User: What surface does this nanobody cover on its target, an ASCH domain-containing protein from Verrucomicrobia bacterium SCN 57-15?

Target: MILSFGLAKAPALAKTKTVTRRDWSDKYASQFRPGTIHSAWTAAPYARGKFIGKIEIISIQREALVNLSKSREYAREELRKEGGLWTLPEFLKLFEELRFGHPFRVEFKWL

Starting binder: QVQLQESGGGLVQAGGSLRLSCAASGIKGRILFMAWYRQTPGKQRERIAIIFSDGEANYVDSVKGRFTISRDDAKNTMYLQMNSLIPEDTAVYYCNLAQVKKRDASEFWGRGTQVTVSS

Structure prediction before any mutation:
């Protein structure tokens, strides 16, 4: 499958981003089982995206965004893994603006 | 395709003010946020201000209280009011916009405008 990193292009290009949150259906998410390999891109093809590299899924599960508000240490580590672009208030506001319901937390490694 | 054009940069004395504008065209999705970044030679771009679609704004500490970000949704234009300028504010200032289209989010960048604050 293809994953695009249009909001986190710089940390994806640097391959320092290892977690992404996606508002997928269960059916669509089922394609990203642990151990599956996918192509990472800077944007979708219609937005002139470029290939970054291959990723391997480590884990995928739904996680409520409110969990980030319950532990400062967890939030700090998650924000770092998301690419280090956002403070916690900014990150939570971003997902409010994206209108995400129950996102999947997807952890991956670069190949 | 989304295009961003900055204006309002220039040379100003320390303690002075400038107002930057960023006009957006070619928007085909929903604007998620708009932001101002700045960059000095040899350093990474730094996001200094962000404004979301409901008007909520956030600033880095170095500009908080001196800079104000705003947007005019009817014109798809963003502004940065820069007051009490100091020589450390000298940088190229970039407009940034995030758009959501068909559940995909993408960022777009202007070409930048130079701000130079003389002591």
């Amino acid at each position: 499958m293809i994953l695009s990193f249009g909001l986190a292009k710089a940390p994806a290009l640097a391959k320092t981003k290892t977690v992404t949150r996606r508002d997928w259906s269960d059916k669509y998410a089922s394609q990203f089982r642990p151990g599956t390999i996918h192509s990472a891109w800077t944007a979708a093809p219609y937005a002139r995206g470029k290939f970054i590299g291959k990723i391997e899924i480590i884990s995928i599960q739904r996680e409520a965004l409110v969990n980030l508000s319950k532990s400062r240490e967890y939030a700090r580590e998650e924000l770092r893994k998301e690419g280090g672009l956002w403070t916690l208030p900014e990150f939570l506001k971003l997902f409010e603006e994206l209108r995400f319901g129950h996102p999947f937390r997807v952890e991956f490694k670069w190949l | 395709q989304v295009q961003l054009q900055e204006s309002g940069g220039g040379l100003v004395q320390a303690g002075g003010s400038l107002r930057l504008s960023c006009a957006a065209s070619g928007i085909k999705g929903r604007i998620l946020f708009m932001a101002w970044y700045r960059q000095t030679p040899g350093k990474q771009r730094e996001r200094i201000a962000i404004i979301f679609s409901d008007g909520e704004a956030n600033y880095v500490d170095s500009v908080k209280g001196r800079f104000t970000i705003s947007r005019d949704d009817a014109k798809n234009t963003m502004y940065l009011q820069m007051n009490s300028l100091i020589p450390e504010d000298t940088a190229v200032y970039y407009c940034n916009l995030a758009q959501v289209k068909k559940r995909d989010a993408s960022e777009f960048w202007g070409r930048g405008t130079q701000v130079t604050v003389s002591s």

Model: It covers a helix bearing both leucines and charged side chains, plus neighbouring loops. All structures and binding changes here are computed predictions, unconfirmed by measurement. Numbering is sequential along each chain, and mutations are always the binder's.

User: Do threonine in place of Leu32 and phenylalanine in place of Glu107 tighten or loosen the complex?

Model: They greatly loosen the modelled complex. In CDR1, Leu32 rests against the target's Leu94, Glu97 and Leu98, whereas threonine keeps only Glu97. In CDR3, phenylalanine reaches target Leu98, but the backbone hydrogen bond to target Gly6 disappears. The binder shifts, and either mutation could be responsible.

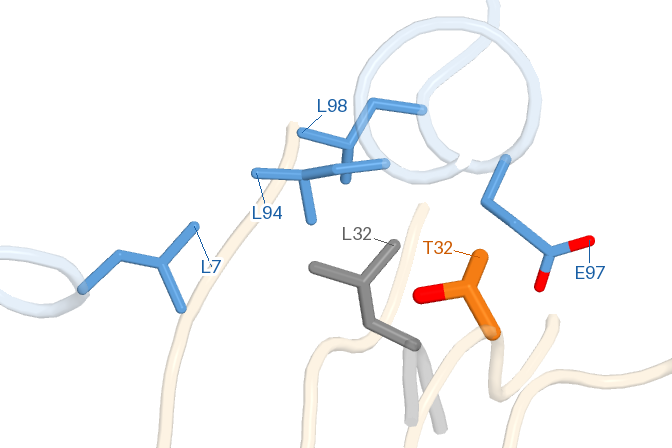
Threonine (orange) in place of Leu32 (gray), with target Leu7, Leu94, Glu97 and Leu98 (blue). Only one of the repeated predictions is pictured each time, with dashes for its possible hydrogen bonds; a bond that most other predictions lack is treated as absent in the text.

User: With tyrosine in place of Leu32 and threonine in place of Ala105, does the binder hold on differently?

Model: Yes, its predicted hold is far weaker. Tyrosine keeps leucine's contacts and hydrogen-bonds to the backbone of target Leu94, while threonine still meets target Leu7. However, binder Arg30 loses target Glu97 and Arg99, perhaps because the ring displaces CDR1.

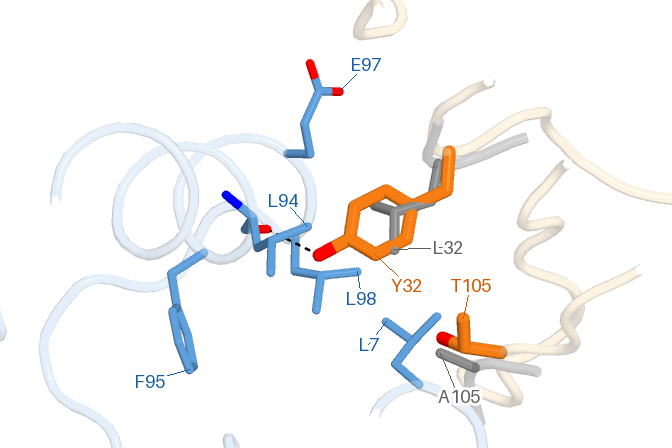
Tyrosine in place of Leu32 and threonine in place of Ala105, with target Leu7 and Leu94.

User: Is binding worse with tyrosine in place of Ser53 and tryptophan in place of Ala105?

Model: Yes, it is predicted to be worse. In CDR2, position 53 trades its hydrogen bond with target Glu97 for one with Glu96. Tryptophan adds target Phe95, but packing against target Trp86, Leu98 and Arg99 is lost elsewhere, suggesting that the added bulk disturbs the fit.

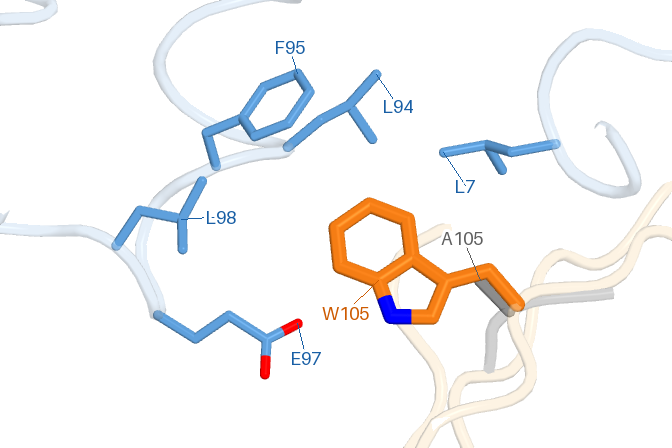
Tryptophan in place of Ala105, with target Leu7 and Phe95.

User: Is affinity lost or gained with alanine in place of Phe52, methionine in place of both Asp54 and Ala105, and arginine in place of Lys101?

Model: Predicted affinity falls sharply, and no reliable arrangement emerges. Removing Phe52's ring from target Lys93 and Glu97, or Asp54's salt bridge to that lysine, may contribute.

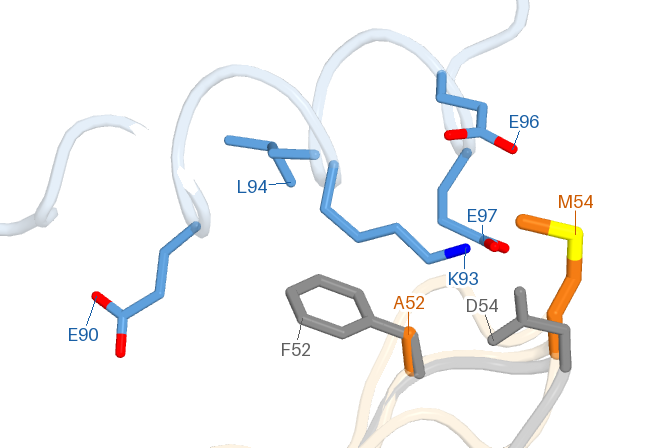
Alanine in place of Phe52 and methionine in place of Asp54, overlaid on the earlier pose beside target Lys93 and Glu97.

User: Do aspartate in place of Ser53 and glycine in place of Asn58 tighten or loosen the complex?

Model: They loosen it in the model. Serine's hydrogen bond to target Glu97 gives way to neighbouring negative charges, which probably repel. Glycine also gives up asparagine's hydrogen bond to target Glu90.

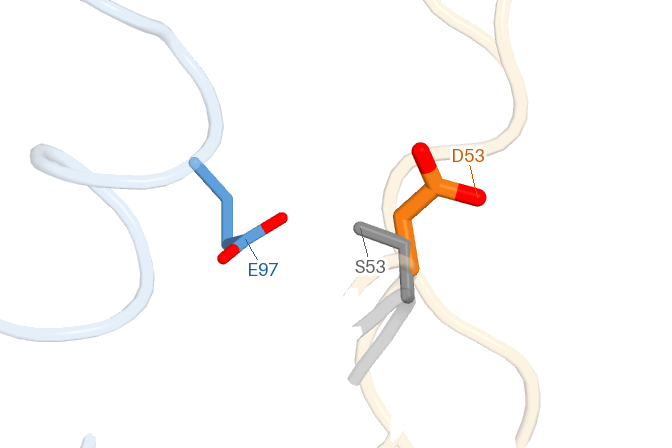
Aspartate in place of Ser53, with target Glu97.

User: Do glutamate in place of Phe52 and serine in place of Asn58 change the hold?

Model: Yes, the computed hold is much weaker, with no dependable placement. Glutamate would put an acid where the ring lies against target Glu97, and serine may be too short to reach target Glu90.

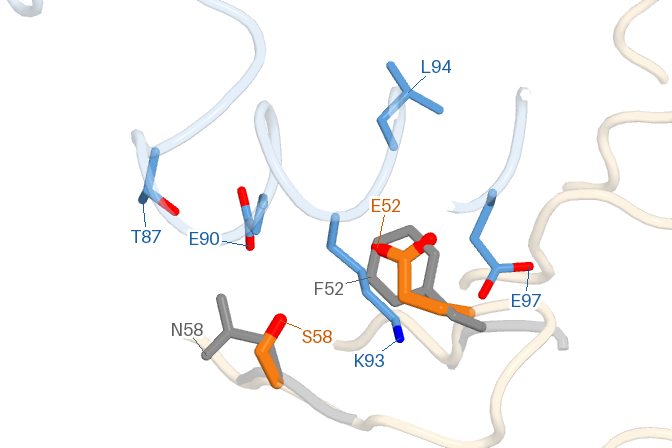
Glutamate in place of Phe52 and serine in place of Asn58, overlaid on the earlier pose beside target Glu90 and Glu97.

User: Is binding worse with tyrosine in place of Leu32 and glycine in place of Glu107?

Model: Yes, far worse in the prediction. Tyrosine again bonds to target Leu94's backbone, and binder Arg30 again loses target Arg99. Glycine drops the backbone bond to target Gly6, possibly by making CDR3 more flexible.

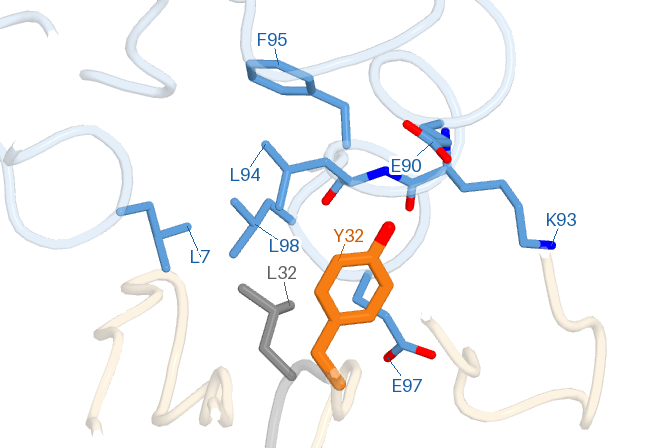
Tyrosine in place of Leu32, with target Leu94 and Glu97.

User: Does affinity fall or rise with lysine in place of Ile50, aspartate in place of Glu56, glycine in place of Ala98 and histidine in place of Ala105?

Model: Expected affinity falls steeply, and the new contacts are uncertain. Lysine would bring charge to Ile50's nonpolar contact with target Trp86, while the shorter aspartate might weaken the salt bridge to target Lys93.

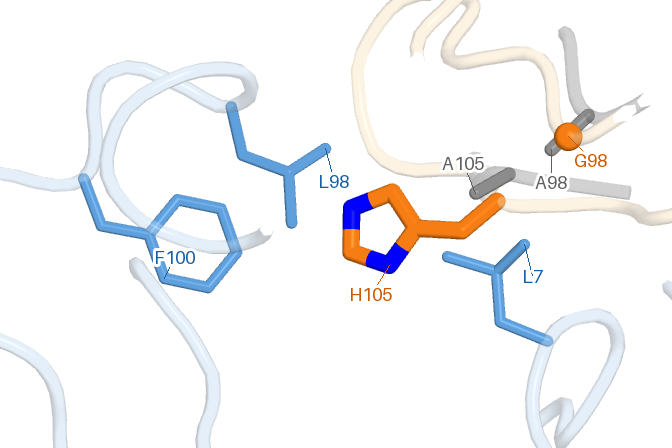
Histidine in place of Ala105 and glycine in place of Ala98, with target Leu7, Leu98 and Phe100.

User: Do tyrosine in place of Phe33 and arginine in place of Lys101 tighten or loosen the complex?

Model: Neither; modelled binding is about the same. Tyrosine loses target Leu7 but keeps a ring against Trp86 and Leu94, which may suffice. Lys101 only grazes target Tyr46, so arginine forfeits little contact. The starting binder remains the best design so far.

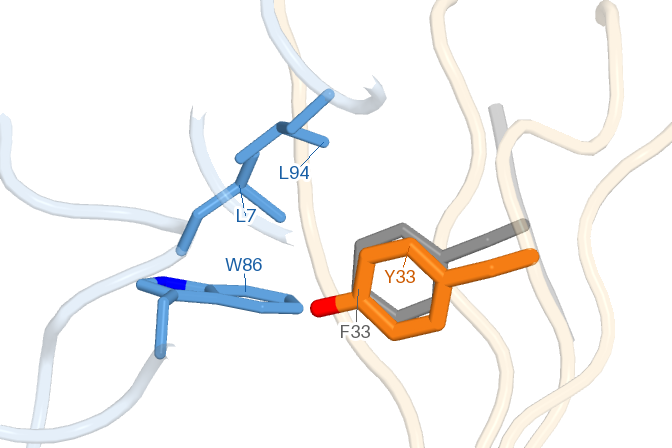
Tyrosine in place of Phe33, with target Leu7, Trp86 and Leu94.

User: With glycine in place of Ser53 and threonine in place of Ala57, is the hold different?

Model: Yes, the predicted hold improves, making this the best design so far. Glycine loses serine's hydrogen bond to target Glu97, and position 57 has no lasting target contact before or after. The contacts do not explain this gain.

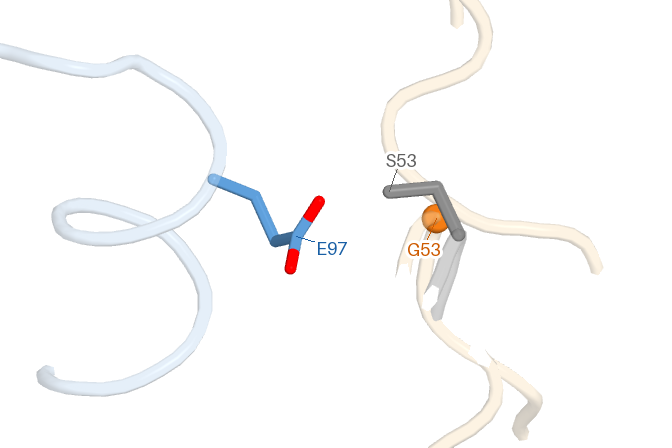
Glycine in place of Ser53, with target Glu97.

User: Building on that design, is binding worse with arginine in place of Ala98 and leucine in place of Glu107?

Model: Yes, predicted binding is far worse, without a trustworthy pose. Ala98 just brushes target Leu7, so a long, charged arginine might crowd that spot. Leucine might also disturb the backbone bond to target Gly6.

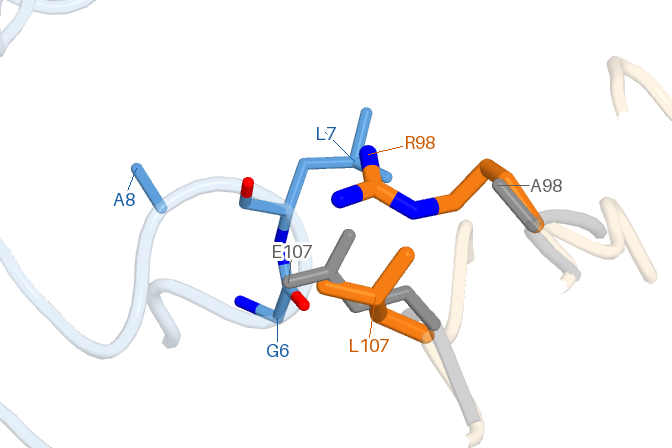
Arginine in place of Ala98 and leucine in place of Glu107, overlaid on the earlier pose beside target Gly6 and Leu7.

User: Is affinity lost or gained with aspartate in place of Gly53 and tyrosine in place of Ser106?

Model: Much of the computed affinity is lost. Aspartate again faces the like charge of target Glu97. Serine only skims the target, whereas tyrosine presses against its Gly6 and Ala43. Repulsion or bulk could explain why the binder shifts.

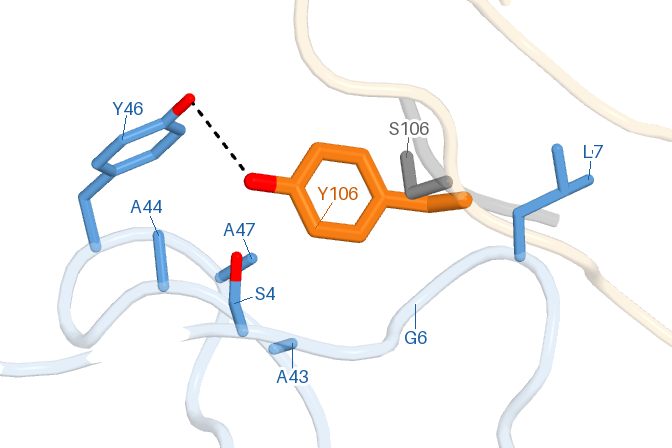
Tyrosine in place of Ser106, with target Gly6 and Ala43.

User: Do lysine in place of Arg30 and glycine in place of Ala105 tighten or loosen the complex?

Model: They loosen the modelled complex. Lysine gains a salt bridge to target Glu97 but leaves Arg99. Glycine scarcely reaches target Leu7, and binder Phe52 loses target Glu97. The lost packing may outweigh the new contacts.

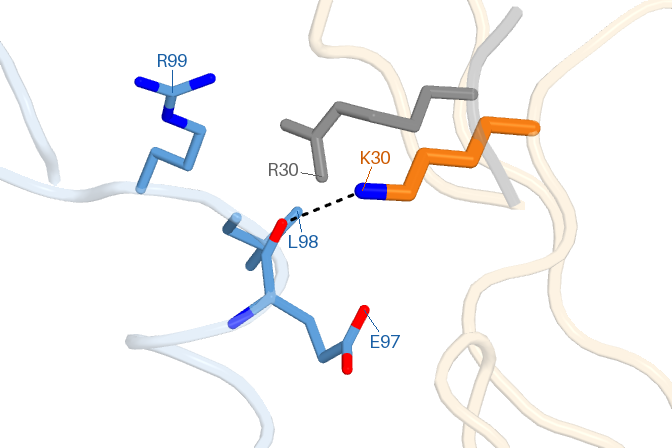
Lysine in place of Arg30, with target Glu97, Leu98 and Arg99.

User: Do arginine in place of Phe33 and tyrosine in place of Gly53 change the hold?

Model: Yes, the predicted hold weakens greatly, and no convincing complex forms. Arginine would put charge where phenylalanine meets target Trp86 and Leu94, while tyrosine may crowd target Glu97.

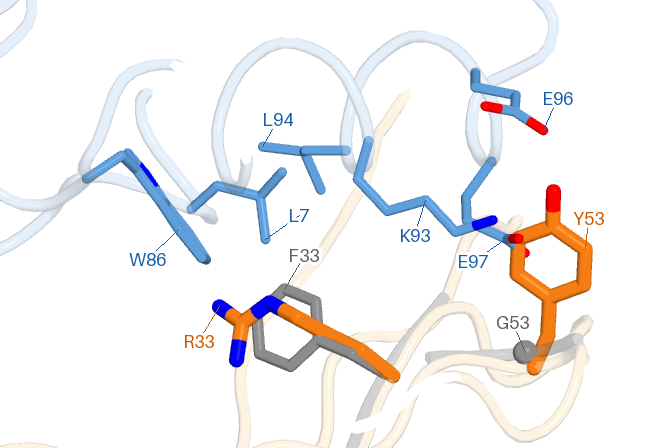
Arginine in place of Phe33 and tyrosine in place of Gly53, overlaid on the earlier pose beside target Trp86, Leu94 and Glu97.

User: Is binding worse with valine in place of Lys101 and alanine in place of Glu107?

Model: No, it is predicted to be better, and both mutations carry forward. Valine lightly touches target Tyr46, where lysine has no stable contact. Alanine stops packing against target Leu7, but keeps the backbone bond to Gly6 and adds one to Lys9, suggesting that backbone matters most here. Binder Asp104 also gains a hydrogen bond to target Ser4.

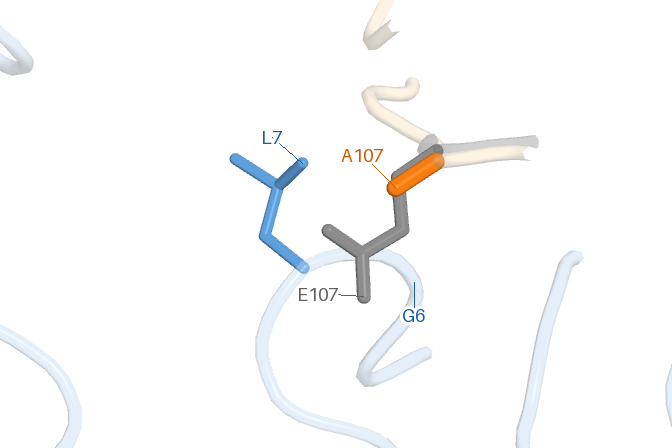
Alanine in place of Glu107, with target Gly6 and Leu7.

User: Does affinity fall or rise with isoleucine in place of Lys28, valine in place of Leu32, tyrosine in place of Phe33 and serine in place of Asp54?

Model: Predicted affinity rises above that of the best design so far. Serine replaces a salt bridge to target Lys93 with hydrogen bonds to Lys93 and Glu97, probably relieving repulsion from target Glu96 and Glu97. Valine keeps target Glu97 and Leu98 while losing Leu7 and Leu94, and tyrosine preserves the ring contacts. Isoleucine newly grazes target Tyr46, to which binder Asp104 now hydrogen-bonds. This step cannot separate their contributions.

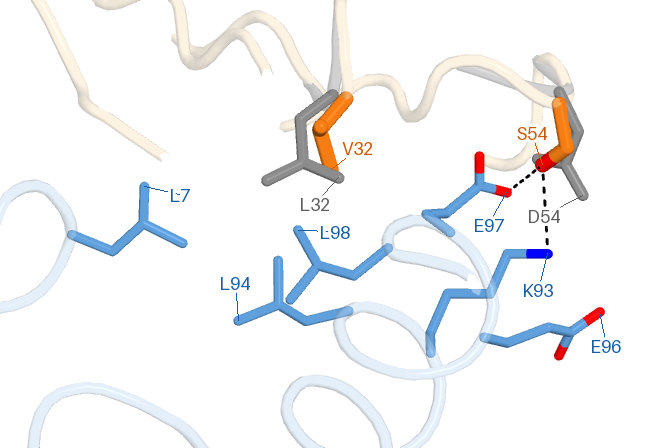
Valine in place of Leu32 and serine in place of Asp54, with target Lys93, Glu96, Glu97 and Leu98.

User: Which design is best overall?

Model: That one, predicted to bind far better than the start, with a confidently modelled interface: QVQLQESGGGLVQAGGSLRLSCAASGIIGRIVYMAWYRQTPGKQRERIAIIFGSGETNYVDSVKGRFTISRDDAKNTMYLQMNSLIPEDTAVYYCNLAQVVKRDASAFWGRGTQVTVSS

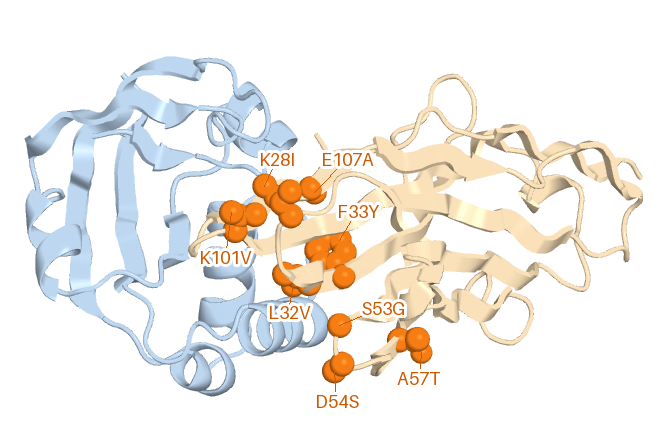
The final complex, target pale blue and binder pale orange, with mutated side chains as orange spheres.

User: What does this target want from a binder?

Model: The predictions favor aromatic rings at binder positions 33 and 52 and moderate nonpolar side chains at 32 and 50, covering the target's helix and Trp86. Around them, binder Arg47 and Asn58 engage target Glu90, binder Glu56 pairs with target Lys93, and binder Arg30 bonds to the target backbone. Near target Glu97, they favor small, uncharged residues at 53 and 54. In CDR3, they favor alanine at 105 against target Leu7, aspartate at 104 bonding to target Ser4 and Tyr46, and a residue at 107 that preserves the backbone bond to target Gly6.

They disfavor acids at binder positions 52 and 53, positive charge at 33 and 50, and extra bulk at 32, 53, 98, 105 and 106. Because every step combines mutations, each preference remains an inference.